# Binding a charged patch on spectinomycin 9-adenylyltransferase

How do we hold on to a surface that water already serves so well? Our site, on spectinomycin 9-adenylyltransferase from Campylobacter jejuni, mixes acidic side chains and exposed loop backbone with a few hydrophobic residues. A binder has to compensate for each polar group it takes out of solvent.

Here is the target: MNINEFPQQVNQVISIAETILQGQILGIYLYGSATMNGLRPDSDIDILIITKQELSNSIRADLTKQLLKISGSVGCIEKRPLEVTIINQSDIVPLQFPPKCQYMYGEWLRGEMEAGEYPQACNDPDIMILLWQARKNSITLKGAESKELIPAIPFHEIKKAIRFSLPGLISSFKGDERNVLLTLSRMWFTLVTEEITTKDVAAKWVILKLPERFPPLLTTAKEAYLGNLSDEWETVEKEAMALVEYMKKQIEELLRTE

And here is our starting minibinder, 87 residues long: MRFEDLSEEQKERLRRVFERHGFPFRILPSGFSEEDDEGQAGMKSLSKRAYRAAAEIGSEESPSDAAFKLLTELRSLIREIAAEQER

The two are predicted to dock like this:
Amino acid sequence: MNINEFPQQVNQVISIAETILQGQILGIYLYGSATMNGLRPDSDIDILIITKQELSNSIRADLTKQLLKISGSVGCIEKRPLEVTIINQSDIVPLQFPPKCQYMYGEWLRGEMEAGEYPQACNDPDIMILLWQARKNSITLKGAESKELIPAIPFHEIKKAIRFSLPGLISSFKGDERNVLLTLSRMWFTLVTEEITTKDVAAKWVILKLPERFPPLLTTAKEAYLGNLSDEWETVEKEAMALVEYMKKQIEELLRTE
Amino acid sequence: MRFEDLSEEQKERLRRVFERHGFPFRILPSGFSEEDDEGQAGMKSLSKRAYRAAAEIGSEESPSDAAFKLLTELRSLIREIAAEQER
């Protein structure tokens, strides 16, 4: 897939980055859904930028103001939600855990960003998985290929990221049931296959491995994600918790075997 | 700070914030605080959960605006509750 086959928003992000970051850009990459099973109508656009230096506060403000203009809320027909992650290369060579991220634009932060709270640097285990995915499966939009800038990431680092994220994910189940079940599906898939796939493909794969009583619950989460039904979880809370505990046990066993 | 460790009055104040903003109370994570790692992870999770919940509700207000209003009031209340527990 070439750059002319992407939403115009991708070109807009490149232009904004080039204007504001100028000579600091080492590479710009498209990754995630766009590089796997294609974009769903409501899918995010996921972009990684690797830079030579840390970001100043004025650059953070400028980037945020421009990205707010071109990013859309979930469900917006004209504009897809953007997720733009910026990483300073020297923060990932050598790798550290958790990896340092300079900046992450996301629509869940729009209120804060509009109020002048611009994304700040943070260390986040999920960035290890992002780097691994972008190194394996990305389209280079500008600069060097991702594997020239991102060091090889041993799979034990991915297991470590999953291990760190799992307790928080489980504790957040009530009120976020669809997301938790689908994220657990992706974790399970990744631990067995050493690959990354989409939420719906991971869920379909996990359904085949579940004891007979659980497939309807995970199917509900998958179909709700795909837009084919409206899910409700309060009346099935005990059964859904049993599924979460089953999936948690499987994932923990896989984390233990190395 | 964990929800189950709060007084009934403090729990009711949290419930009223969710009710005023039209959000289901169940999206509150079990741990929330600005002061420790678990609580900060909970607040980060809450931001994404509120955004998703607002998108599912489908009101006229944008999901990000709705989530921001909820979080602004919750952060203020959480700081008040934390101060009460230190007295």

Every structure and outcome we discuss is computed, not measured in a laboratory.

## The third helix and the loop

We begin by changing binder Phe68 to Leu. The phenylalanine, on the binder's third helix, lies against target Gly111, Glu112 and Ala115. The predicted effect on affinity is strongly detrimental, so we keep the start. No reliable bound structure emerges, but glycine and alanine make a shallow surface, which probably suits a flat ring better than a branched chain.

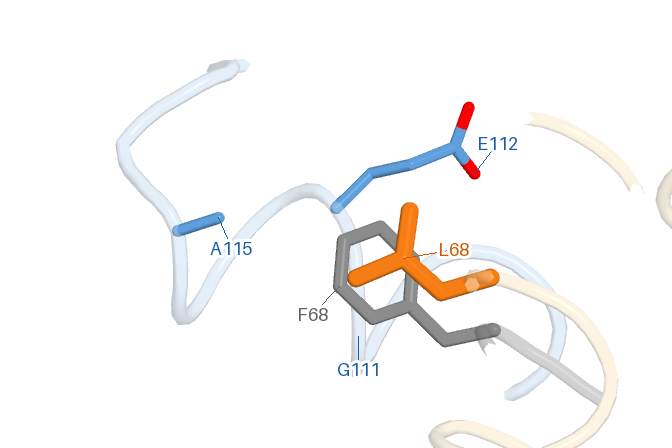
Phe68 to Leu, with the old side chain gray, the new one orange, and target Gly111, Glu112 and Ala115 blue. Throughout, dashed lines are the polar contacts of just the one model drawn; only those that persist from model to model count as bonds in the text.

Next we pair Phe68 to Leu with Lys48 to Phe, replacing a second-helix lysine that rests on target Trp108. With both, predicted affinity falls sharply. Again the binder cannot be placed with confidence. Since Leu68 does that alone, we learn little about position 48.

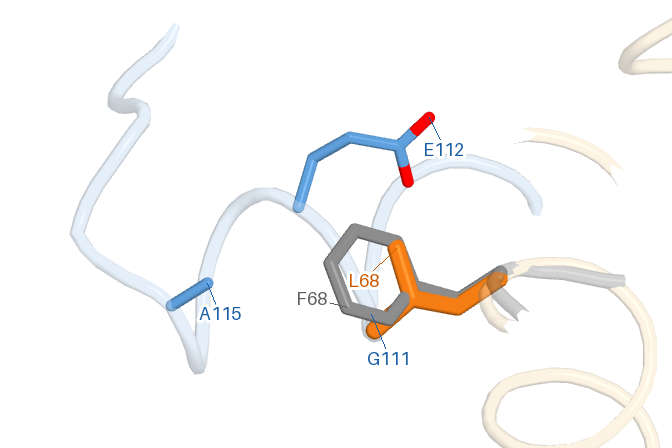
Phe68 to Leu, with the variant laid onto the earlier pose beside target Gly111, Glu112 and Ala115.

Now take Arg26 to Ser in the binder's loop. The arginine touches target Gly175 and Glu234 and forms a salt bridge with Glu177. Where this mutation is made, modelled affinity climbs, and we carry it forward. Serine sits against target Lys174 and hydrogen-bonds to its backbone, while binder Arg49 shifts its backbone bonding from target Ser172 and Lys174 to Gly168. A smaller residue may let the loops fit together more comfortably.

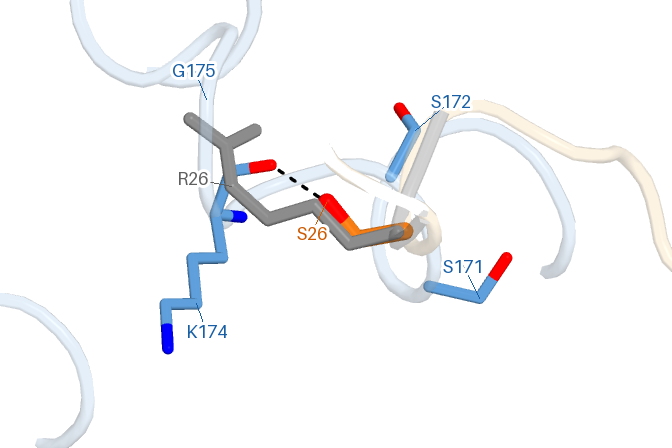
Arg26 to Ser, with the old binder laid onto the new pose beside target Ser171, Ser172, Lys174 and Gly175.

## The second helix

This round combines Ser47 to Met, Arg49 to Leu and Tyr51 to Phe. Ser47 grazes target Trp108, Leu109 and Glu112; Arg49 meets target Gly168 and Ser172; Tyr51 covers target Val74, Glu107 and Trp108. The computed verdict on binding is strongly unfavorable, and we drop the set. We get no dependable structure. Losing polar groups or crowding the helix could be responsible.

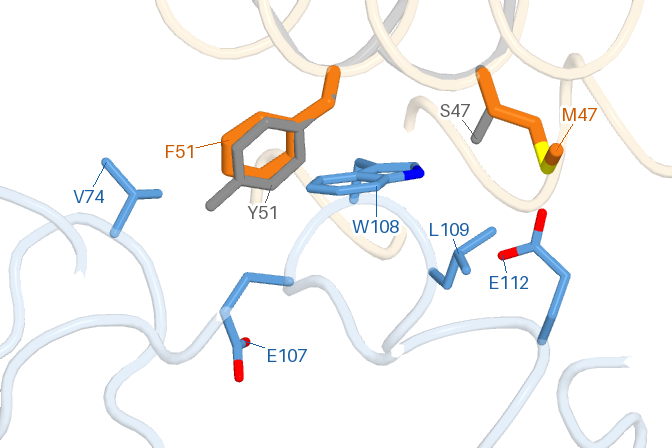
Tyr51 to Phe and Ser47 to Met, laid onto the earlier pose beside target Val74, Glu107, Trp108, Leu109 and Glu112.

What about Lys44 to Arg? The lysine forms a salt bridge with target Asp124. With this mutation included, the binder is expected to outbind the best design so far by a wide margin, and we adopt it. Arginine keeps the bridge, touches target Cys122 and hydrogen-bonds to the backbone of Asn123. Its broader charged tip probably engages more of this loop than lysine can.

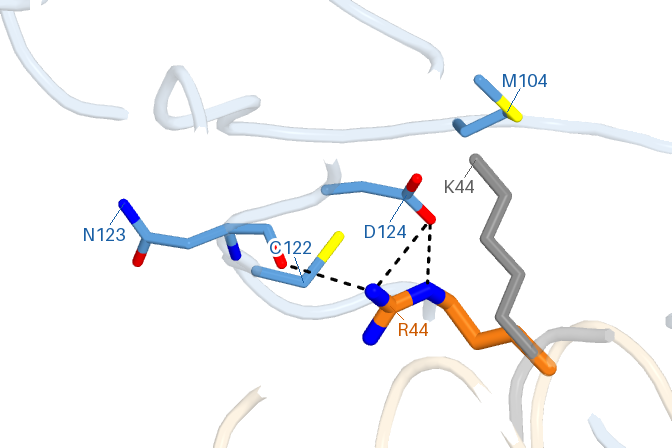
Lys44 to Arg beside target Met104, Cys122, Asn123 and Asp124.

## Across both helices

We return to the ring over target Gly111, Glu112 and Ala115 with Phe68 to Arg. This variant shows a loss in predicted affinity, so phenylalanine stays. Arginine still lies on Gly111 and Glu112, but it leaves Ala115 and makes no salt bridge. It seems only a partial substitute for the ring.

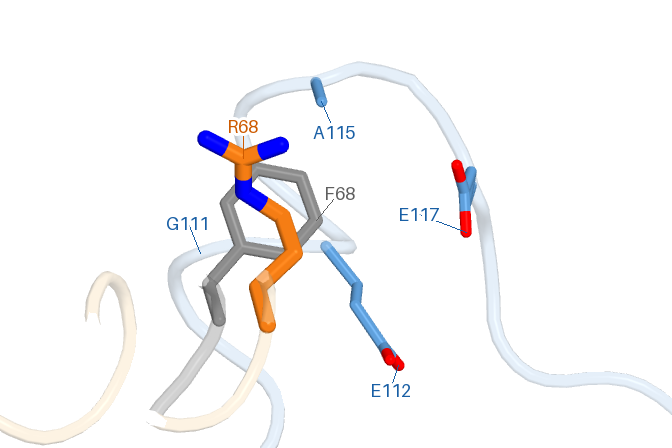
Phe68 to Arg beside target Gly111, Glu112, Ala115 and Glu117.

Now come Arg52 to Lys, Glu56 to Tyr and Ser64 to Asp. Arg52 pairs with target Asp176 and touches Asn179, Glu56 pairs with target Arg178, and Ser64 leans on target Arg110. The expected effect on affinity is severely detrimental, and none is kept. The bound arrangement is uncertain. Disrupted salt bridges are a plausible cause, though we cannot single out one mutation.

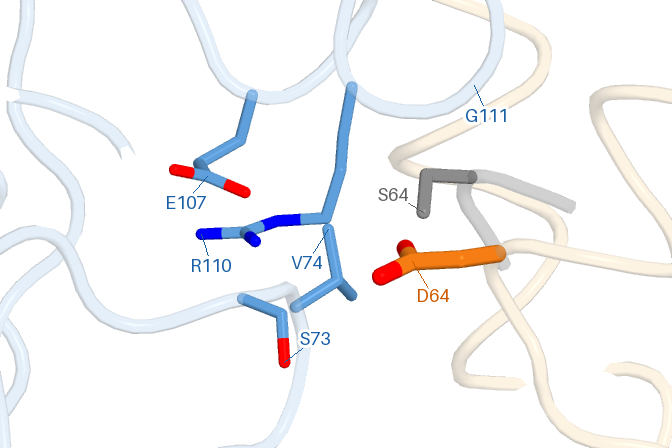
Ser64 to Asp beside target Ser73, Val74, Glu107, Arg110 and Gly111.

Asp37 to Met changes a second-helix residue that only brushes target Pro98 and Asn123. With it, computed affinity falls steeply, so aspartate stays. Methionine finds no lasting partner, binder Arg44 loses its hydrogen bond to target Asn123, and binder Glu38 leaves target Phe164. The aspartate may help position its neighbors.

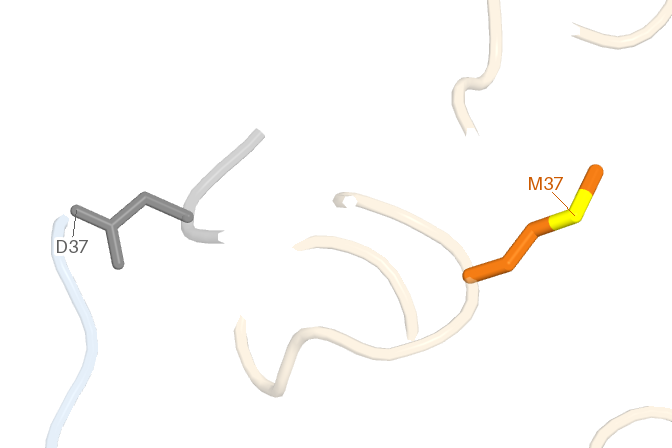
Asp37 to Met, with the old binder laid onto the new pose and no target residue near enough to draw.

Next is Phe68 to Asn, again replacing the ring on target Gly111, Glu112 and Ala115. Here predicted affinity drops a long way, and we discard the variant. There is no trustworthy complex to inspect, but a short, polar amide probably covers too little of the patch.

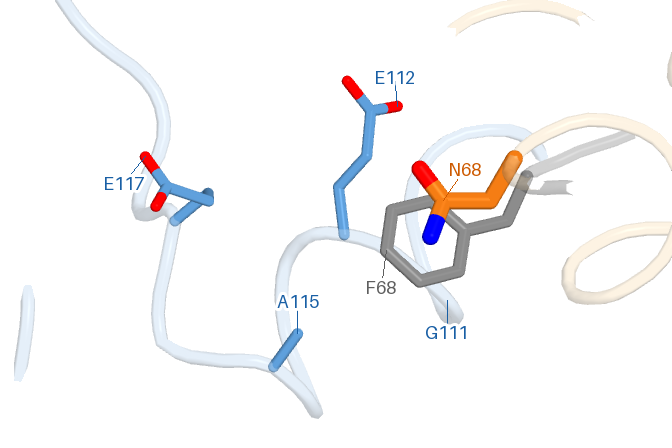
Phe68 to Asn beside target Gly111, Glu112, Ala115 and Glu117.

Then we combine Phe68 to Met, at that same patch, with Lys48 to Met, where the lysine contacts target Trp108. The prediction for binding is strongly unfavorable, and both are dropped. The binder finds no convincing placement. Flexible methionine may be a poor stand-in for a ring, although losing the lysine could also matter.

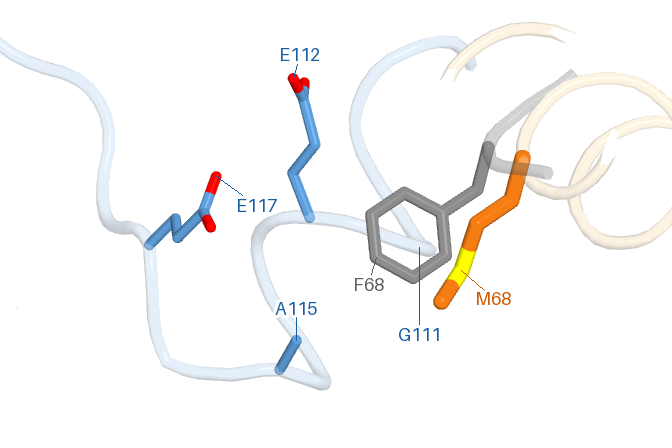
Phe68 to Met beside target Gly111, Glu112, Ala115 and Glu117.

Consider Lys48 to Leu with Arg49 to His. The lysine lies on target Trp108, and the arginine hydrogen-bonds to target Ser172 and the Gly168 backbone. With this pair included, the binder is predicted to fall far short of the best design so far. Leucine still touches Trp108 and histidine touches Ser172, but the hydrogen bonds disappear. Histidine may lack the necessary reach.

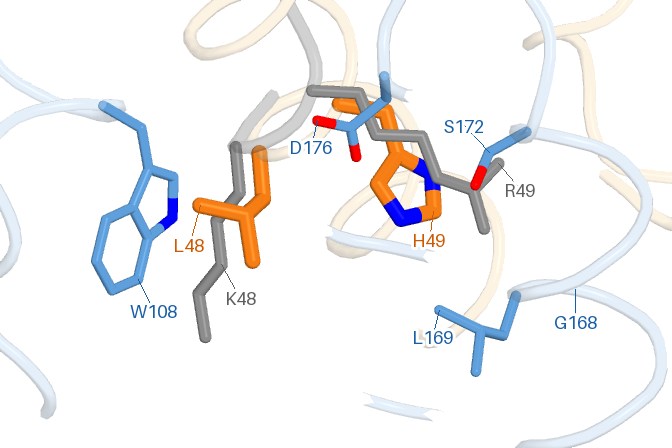
Arg49 to His and Lys48 to Leu beside target Trp108, Gly168, Leu169, Ser172 and Asp176.

## Around target Glu112

Phe68 to Tyr adds a hydroxyl to the ring on target Gly111, Glu112 and Ala115. This variant shows essentially no change in modelled affinity, and we retain phenylalanine. Tyrosine preserves the packing and hydrogen-bonds to target Glu117. That bond perhaps only repays the cost of displacing water.

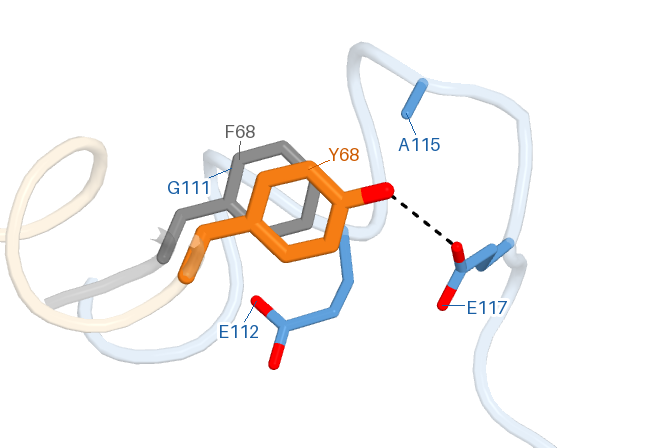
Phe68 to Tyr beside target Gly111, Glu112, Ala115 and Glu117.

Nearby we have Ala67 to Val with Leu71 to Lys. The alanine has no consistent target partner, and the leucine just reaches target Glu112. The predicted effect on affinity is beneficial, so both go forward. Valine skims target Trp108, lysine forms a salt bridge with Glu112, and binder Arg75 gains one with target Glu117. Charge matching is the likely explanation, but the two mutations share the credit.

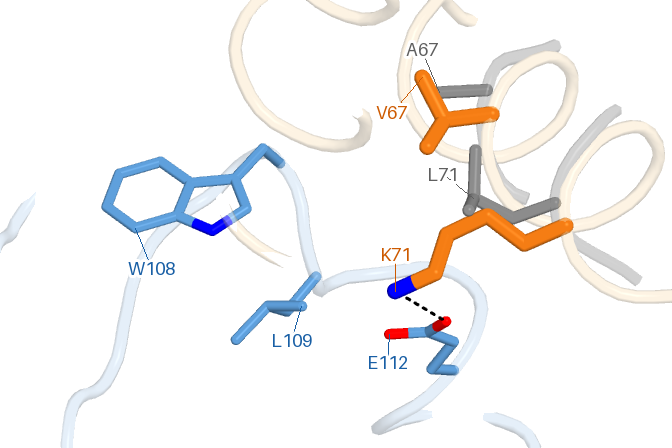
Leu71 to Lys and Ala67 to Val beside target Trp108, Leu109 and Glu112.

## Binder position 44 and the wider interface

This round brings Arg44 to Lys, Glu56 to Arg and Phe68 to Arg. On the target, Arg44 holds Cys122 through Asp124, Glu56 pairs with Arg178, and Phe68 covers its usual patch. With all three, predicted affinity stays about where it was, and we adopt none. Lys44 keeps the Asp124 bridge and touches target Met104. Arg56 bonds to the backbone of target Gly175 but sits near positive Arg178, and Arg68 loses target Ala115. Fresh contacts with target Pro98 and Phe164 may offset the costs.

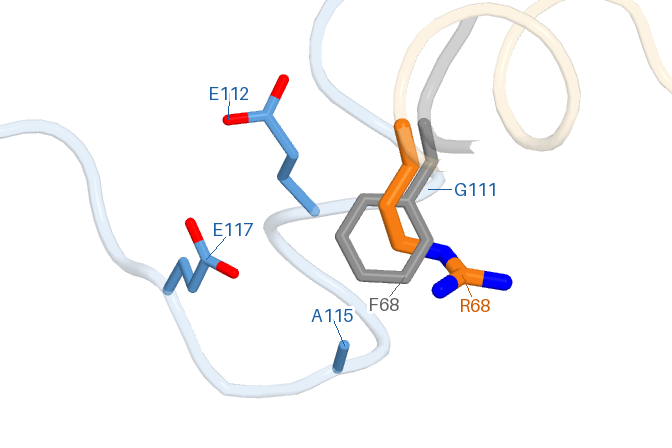
Phe68 to Arg beside target Gly111, Glu112, Ala115 and Glu117.

Now take Ile27 to Glu, Arg44 to Leu and Ala82 to Glu. Ile27 lightly touches target Ser172, Arg44 holds the target's Asp124 loop, and Ala82 has no regular target contact. Where these are made, modelled affinity climbs, and we keep all three. Neither glutamate settles on the target. Leucine gives up the loop for target Trp108 and Leu109, while binder Arg49 returns to the backbone of target Ser172 and Lys174. Hydrophobic packing may replace the salt bridge, though leucine's contribution is not isolated.

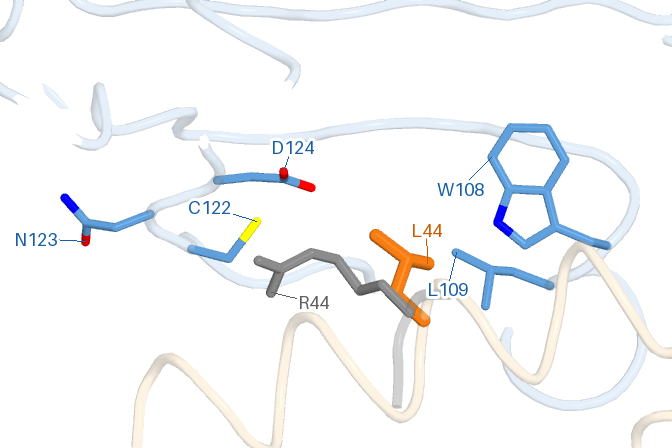
Arg44 to Leu beside target Trp108, Leu109, Cys122, Asn123 and Asp124.

## The whole interface

That variant is the best overall, with a confidently modelled interface and far better predicted binding than the start. It carries Ser26, Glu27, Leu44, Val67, Lys71 and Glu82: MRFEDLSEEQKERLRRVFERHGFPFSELPSGFSEEDDEGQAGMLSLSKRAYRAAAEIGSEESPSDAVFKLKTELRSLIREIEAEQER

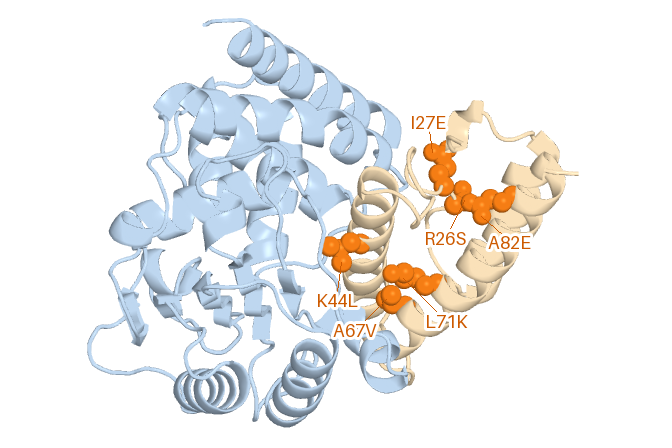
The final complex, with the target pale blue, the binder pale orange, and side chains that differ from the start as orange spheres.

So what does this target want? On the binder's third helix, the predictions favor phenylalanine or tyrosine at 68, with positive residues at 71 and 75 facing the target's glutamates. In the loop, they prefer serine to arginine at 26. At 44, arginine beats lysine, and leucine offers a hydrophobic alternative in the best combination.

The favored second helix also keeps Lys48 and Tyr51 on target Trp108, Arg49 bonded to target backbone, and Arg52 and Glu56 in salt bridges, although these positions are varied only in groups. The predictions argue against leucine or asparagine at 68, less strongly against arginine there, and against methionine in place of Asp37, however slight that aspartate's contact looks.